Interviewer: The target is an Actinomycetes RNA polymerase sigma-70 factor of the sigma-E family.

Target sequence: MLAIDEASYGEFVGGRQRALLRTAFLLTGDWHLAEDLVQETLAKLYVAWRRVLRCENAEAYARKTLLNAYIDSTRRPWRRERSVDVVPEQAGAGDPADGTDPGARGQLLAALAGLPAGRRAVLVLRFWEDQSVEQVADLLGCSTGNVKSQTSRGLQQLRDVLGPQMLATIEEQR

Starting binder: DGLEKVRLWLEKAKNAGSKNVKFYFKQLYMIAKIVLSQDDDDDEEDKEIKKKMRKVVEKAEKTGDPEEFVEEMSKILEER

Designer: Every structure and binding verdict here comes from prediction, not measurement.

Interviewer: Would L8D+F23L+Q38I make a stronger or a weaker candidate?

Designer: Far weaker, by prediction, so the parent sequence stays. Originally, binder L8 in helix 1 meets target M1 and E6, F23 in helix 2 meets target Q39, and loop residue Q38 grazes target V47. The variant cannot be placed reliably. Aspartate might repel target E6, but no edit is isolated.

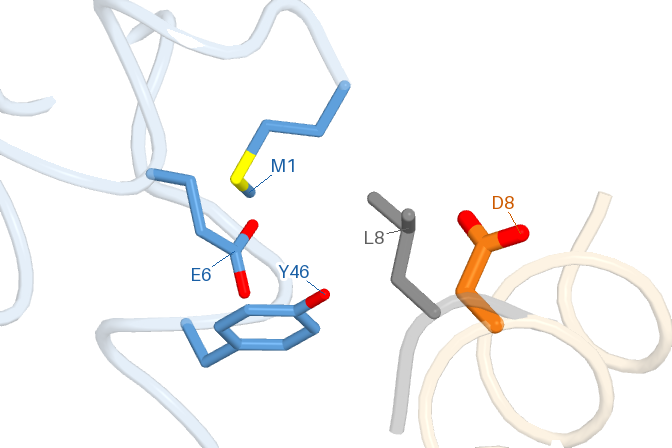
L8D near target M1, E6 and Y46, with the old side chain gray, the new one orange and target residues blue. Throughout, dashed lines are the polar contacts of just the one model drawn; the description keeps to bonds found in a majority of the models.

Interviewer: What is the expected effect of Q27M+A60E+K62F?

Designer: It is expected to enhance binding, and this becomes the parent sequence. Binder Q27 in helix 2 touches target Q39; methionine also reaches the nonpolar L42 and A43. The pose shifts, trading a few packing contacts for a hydrogen bond from binder W9 to target Y46. Binder positions 60 and 62, in helix 3, make no lasting contact, though they may still contribute.

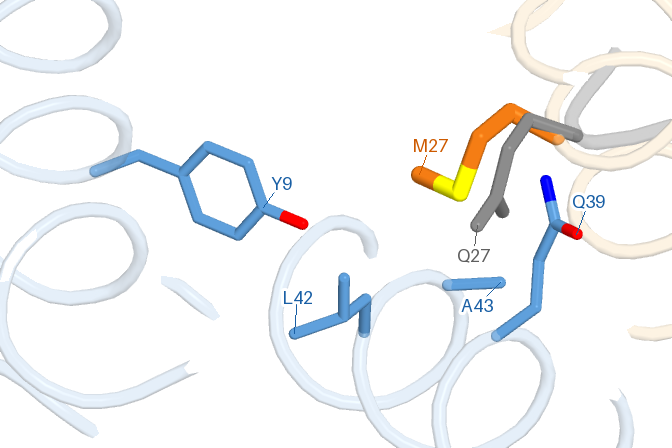
Q27M with target Y9, Q39, L42 and A43.

Interviewer: Is L8F+M27Q+I34T predicted to improve on the parent sequence?

Designer: No, it is a large predicted step backward, with no dependable pose. In the parent, binder L8 touches target E6, M27 covers target Q39, L42 and A43, and I34 in helix 2 rests on target A43, K44 and V47. Making two of these side chains polar may weaken the hydrophobic face.

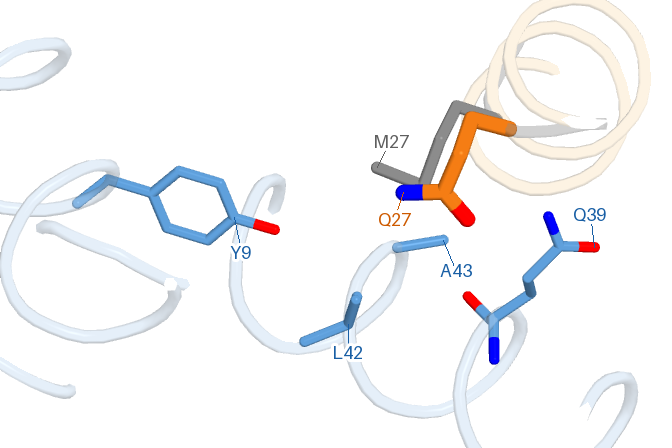
M27Q with target Y9, Q39, L42 and A43.

Interviewer: Would K5L+W9Q+I31V leave binding unaffected?

Designer: No, predicted binding rises, and all three edits carry forward. In helix 1, L5 loses lysine's hydrogen bond to the target V47 backbone but still lies against Y46 and V47, a surface suited to leucine. Binder Q9 keeps tryptophan's hydrogen bond to target Y46. In helix 2, the smaller V31 retains target A43 and V47 but releases Y46, which binder M27 now reaches. The credit belongs to the set.

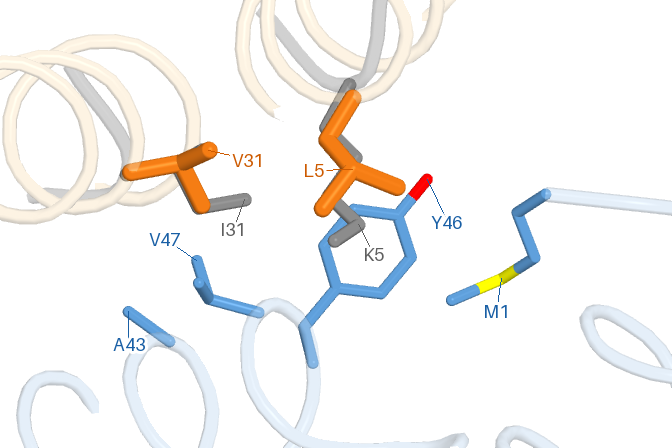
K5L and I31V with target M1, A43, Y46 and V47.

Interviewer: Could L8T cost the binder some grip?

Designer: No, the modelled grip stays as before. Leucine and threonine both only brush target E6 and Y46, suggesting that this position contributes little here. The parent sequence keeps L8.

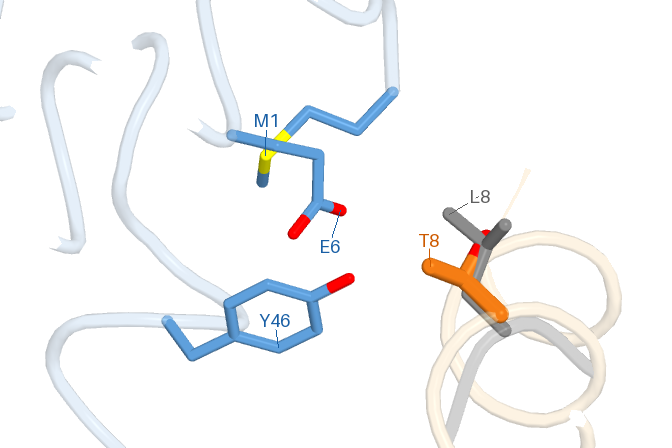
L8T with target M1, E6 and Y46.

Interviewer: Does M27Q alone raise binding?

Designer: It doesn't; predicted binding is flat, and M27 stays. Methionine lies against target L42, A43 and Y46. Glutamine keeps the A43 contact and hydrogen-bonds to target Y9 and Q39, so polar bonds plausibly compensate for lost packing.

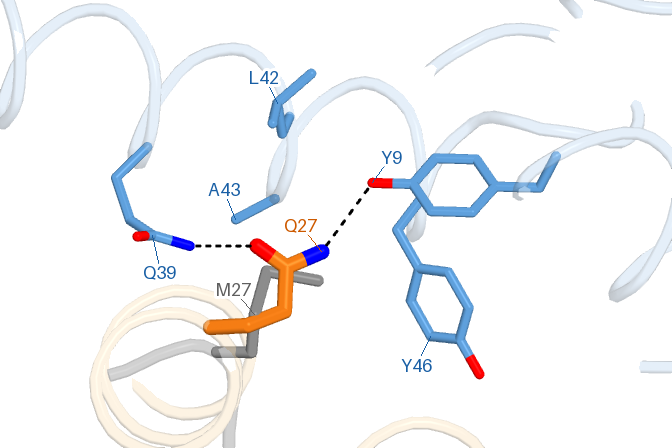
M27Q with target Y9, Q39, L42, A43 and Y46.

Interviewer: Is L5Q+Q9Y+K14L a stronger or a weaker design?

Designer: Much weaker, the prediction says. Binder Q5 hydrogen-bonds to the target V47 backbone, but both it and binder M27 lose target Y46. Binder Y9 touches that ring without glutamine's hydrogen bond, while position 14 in helix 1 stays off the interface. A poorer hold on target Y46 may explain the drop.

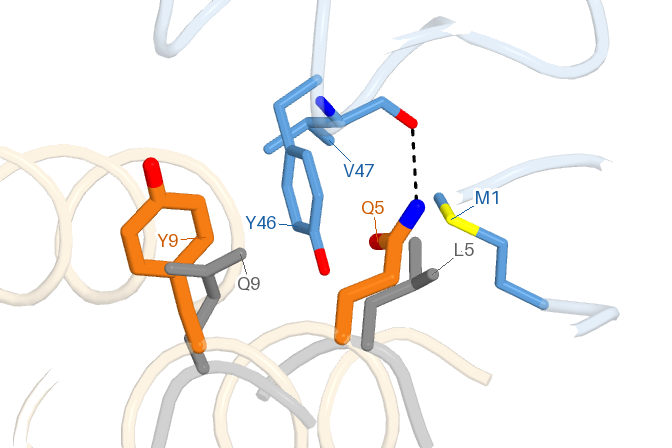
L5Q and Q9Y with target M1, Y46 and V47.

Interviewer: What should I expect from K26L?

Designer: It is expected to diminish binding sharply. Binder K26 in helix 2 forms a salt bridge with target D36 and leans on Q39; with leucine, no convincing pose emerges. A branched, nonpolar side chain probably suits this acidic, polar patch poorly.

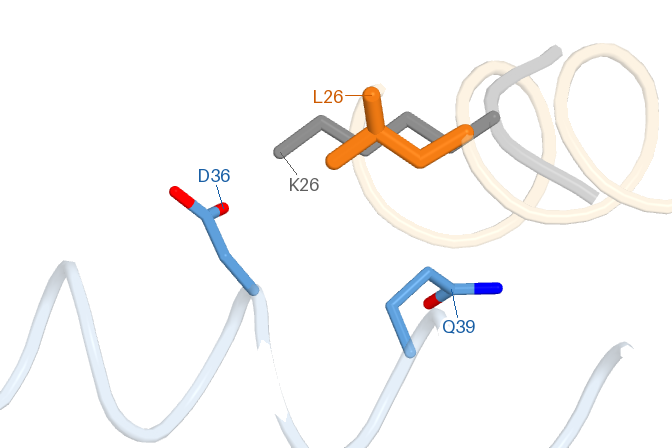
K26L with target D36 and Q39.

Interviewer: Is M30Y predicted to be an improvement?

Designer: Yes, and it joins the parent sequence. On helix 2, tyrosine keeps methionine's contacts with target Q39 and E40 and adds A43. Its broad ring may cover the target helix more fully.

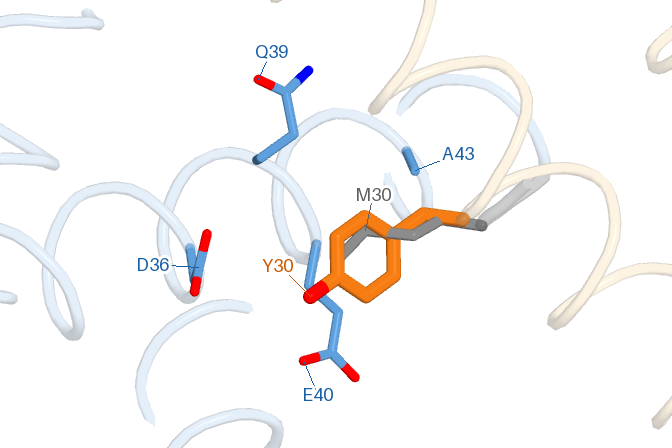
M30Y with target D36, Q39, E40 and A43.

Interviewer: Is it true that F23W+Q38E+E72N leaves binding unaffected?

Designer: Yes, essentially, as modelled, so the parent sequence stands. Binder W23 keeps the backbone hydrogen bond to target Q39 and adds another bond to it, but loses target L42, perhaps an even trade. Loop position 38 still only skims target V47, and position 72 in helix 4 has no stable contact.

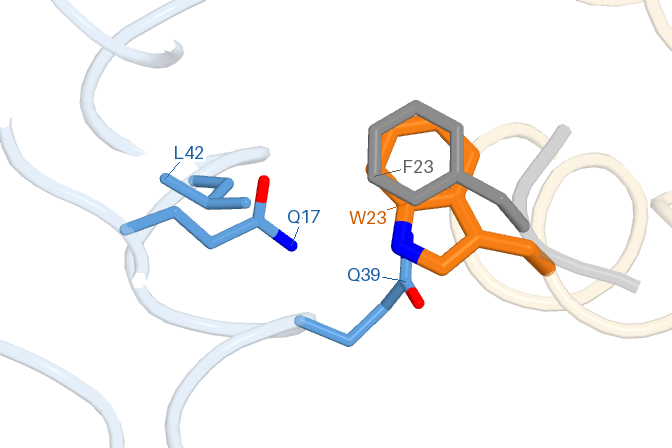
F23W with target Q17, Q39 and L42.

Interviewer: Could Y30W loosen the grip?

Designer: No, the predicted grip holds steady, and Y30 remains. Both rings cover target Q39, E40 and A43, so the larger one apparently adds nothing useful.

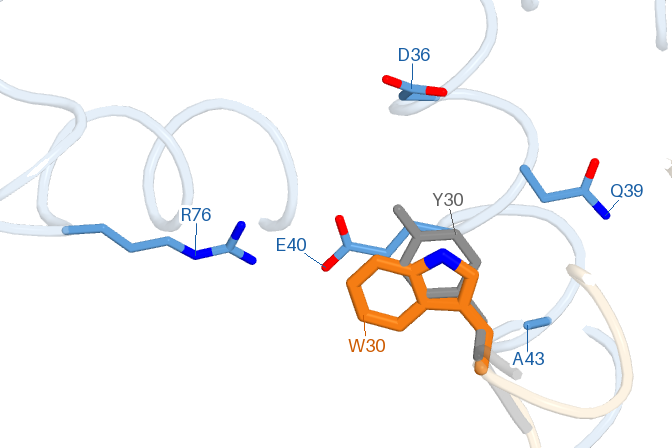
Y30W with target D36, Q39, E40, A43 and R76.

Interviewer: Say whether K26R raises binding.

Designer: It doesn't; computed binding is level, and K26 stays. Arginine keeps target Q39 but loses the salt bridge to D36, which binder Y30 now touches. Given leucine's result, a long, positively charged side chain may matter more than that particular bridge.

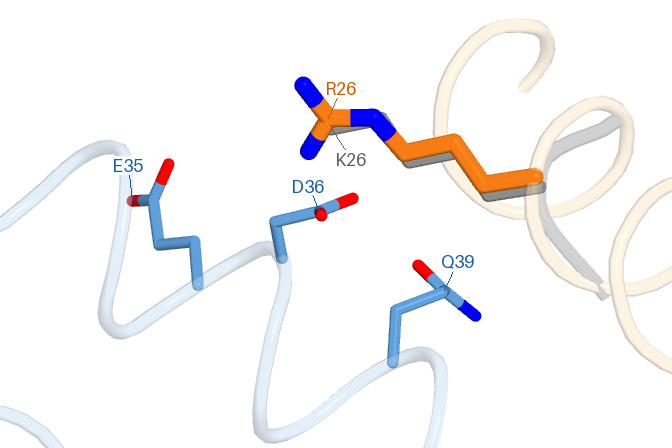
K26R with target E35, D36 and Q39.

Interviewer: Would F23W+I34V+D39P be stronger or weaker?

Designer: Neither; it is predicted to be equivalent and is not kept. Binder W23 again loses target L42, and the shorter V34 loses target A43 while holding K44 and V47. Neighboring contacts rearrange, and loop position 39 stays off the target. Valine may preserve enough hydrophobic packing.

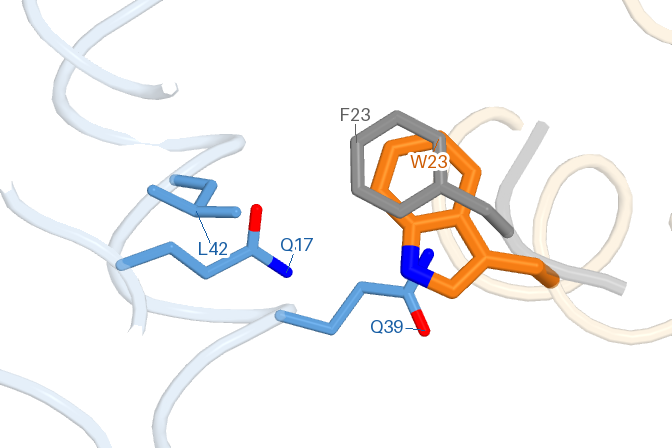
F23W with target Q17, Q39 and L42.

Interviewer: What is the expected effect of K55A?

Designer: Essentially none, so the parent sequence is unchanged. Neither side chain at this helix 3 position engages the target consistently. Binder L8 settles against target M1, without evident benefit.

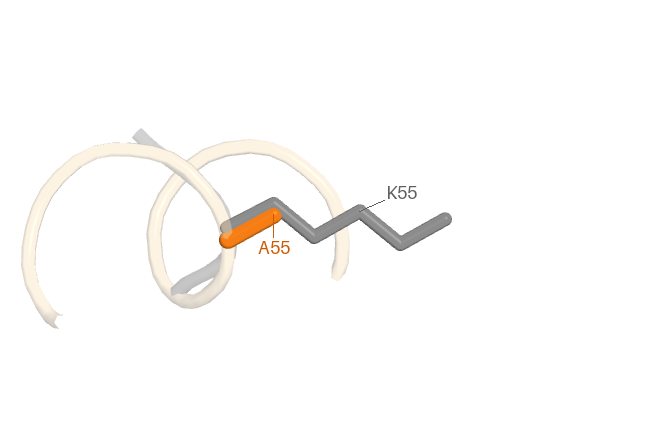
K55A, with no target residue close enough to be drawn.

Interviewer: Does Q9A+F23Y+K33R improve on the parent sequence?

Designer: No, it is a major predicted setback. Alanine loses binder Q9's hydrogen bond and packing with target Y46. Binder Y23 keeps target Q39 but loses L42, and binder L5 leaves target M1. Position 33 in helix 2 makes no lasting contact either way. Losing the Y46 bond is a plausible cause, though not an isolated one.

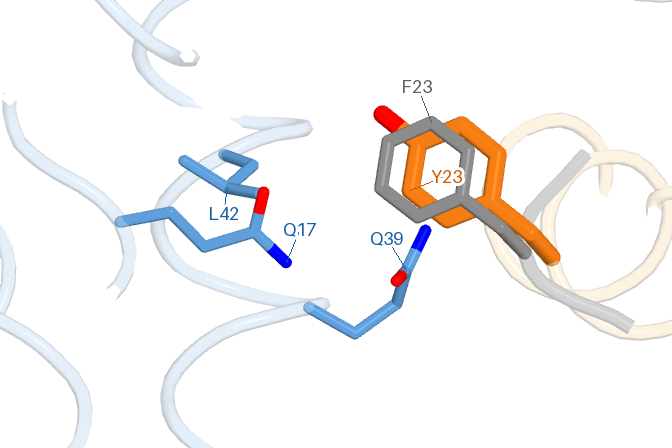
F23Y with target Q17, Q39 and L42.

Interviewer: Would L5M+L8F+F23Y leave binding as it is?

Designer: No, predicted binding drops. Binder M5 keeps target Y46 and V47 but loses M1. Binder F8 presses on target E6, which leucine only grazes, and binder K12's salt bridge to E6 disappears. Binder Y23 loses target L42 and the backbone hydrogen bond to Q39. Any of these losses could contribute.

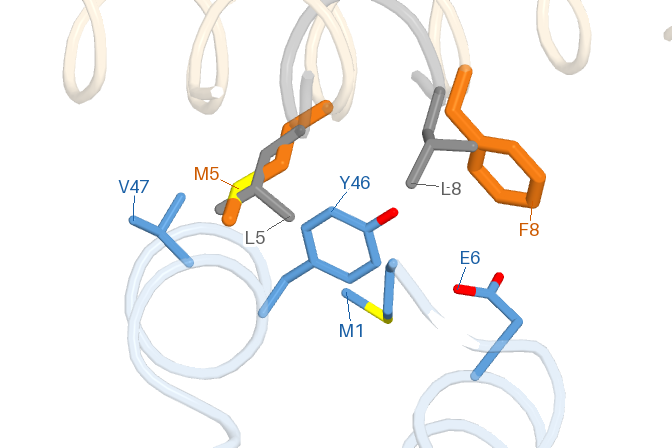
L5M and L8F with target M1, E6, Y46 and V47.

Interviewer: Which design is best overall?

Designer: The one carrying K5L+W9Q+Q27M+M30Y+I31V+A60E+K62F. It is predicted to bind far better than the start, with a confidently modelled interface.

Final binder: DGLELVRLQLEKAKNAGSKNVKFYFKMLYYVAKIVLSQDDDDDEEDKEIKKKMRKVVEKEEFTGDPEEFVEEMSKILEER

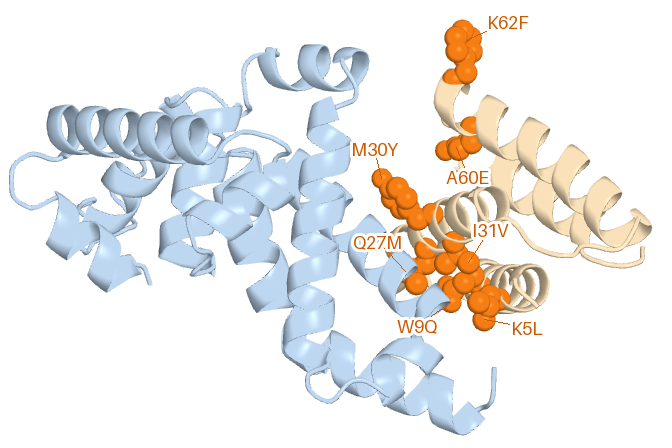
The final complex, with the target pale blue, the binder pale orange and side chains that differ from the start as orange spheres.

Interviewer: What does this target want from a binder?

Designer: The predictions favor a hydrophobic face over target L42, A43, Y46 and V47, flanked by positive charges. On binder helix 1, that means leucine at 5, a hydrogen-bond partner for target Y46 at 9, and lysine at 12 facing target E6.

On helix 2, they favor phenylalanine or tryptophan at 23, lysine or arginine at 26 near target D36, methionine or glutamine at 27, tyrosine or tryptophan at 30, and branched hydrophobic side chains at 31 and 34.

The clearest thing to avoid is leucine at 26. Designs that lose the hydrogen bond to target Y46, or carry aspartate or phenylalanine at 8, tyrosine at 23 or threonine at 34, are also predicted to fare worse, although that evidence comes only from combined edits.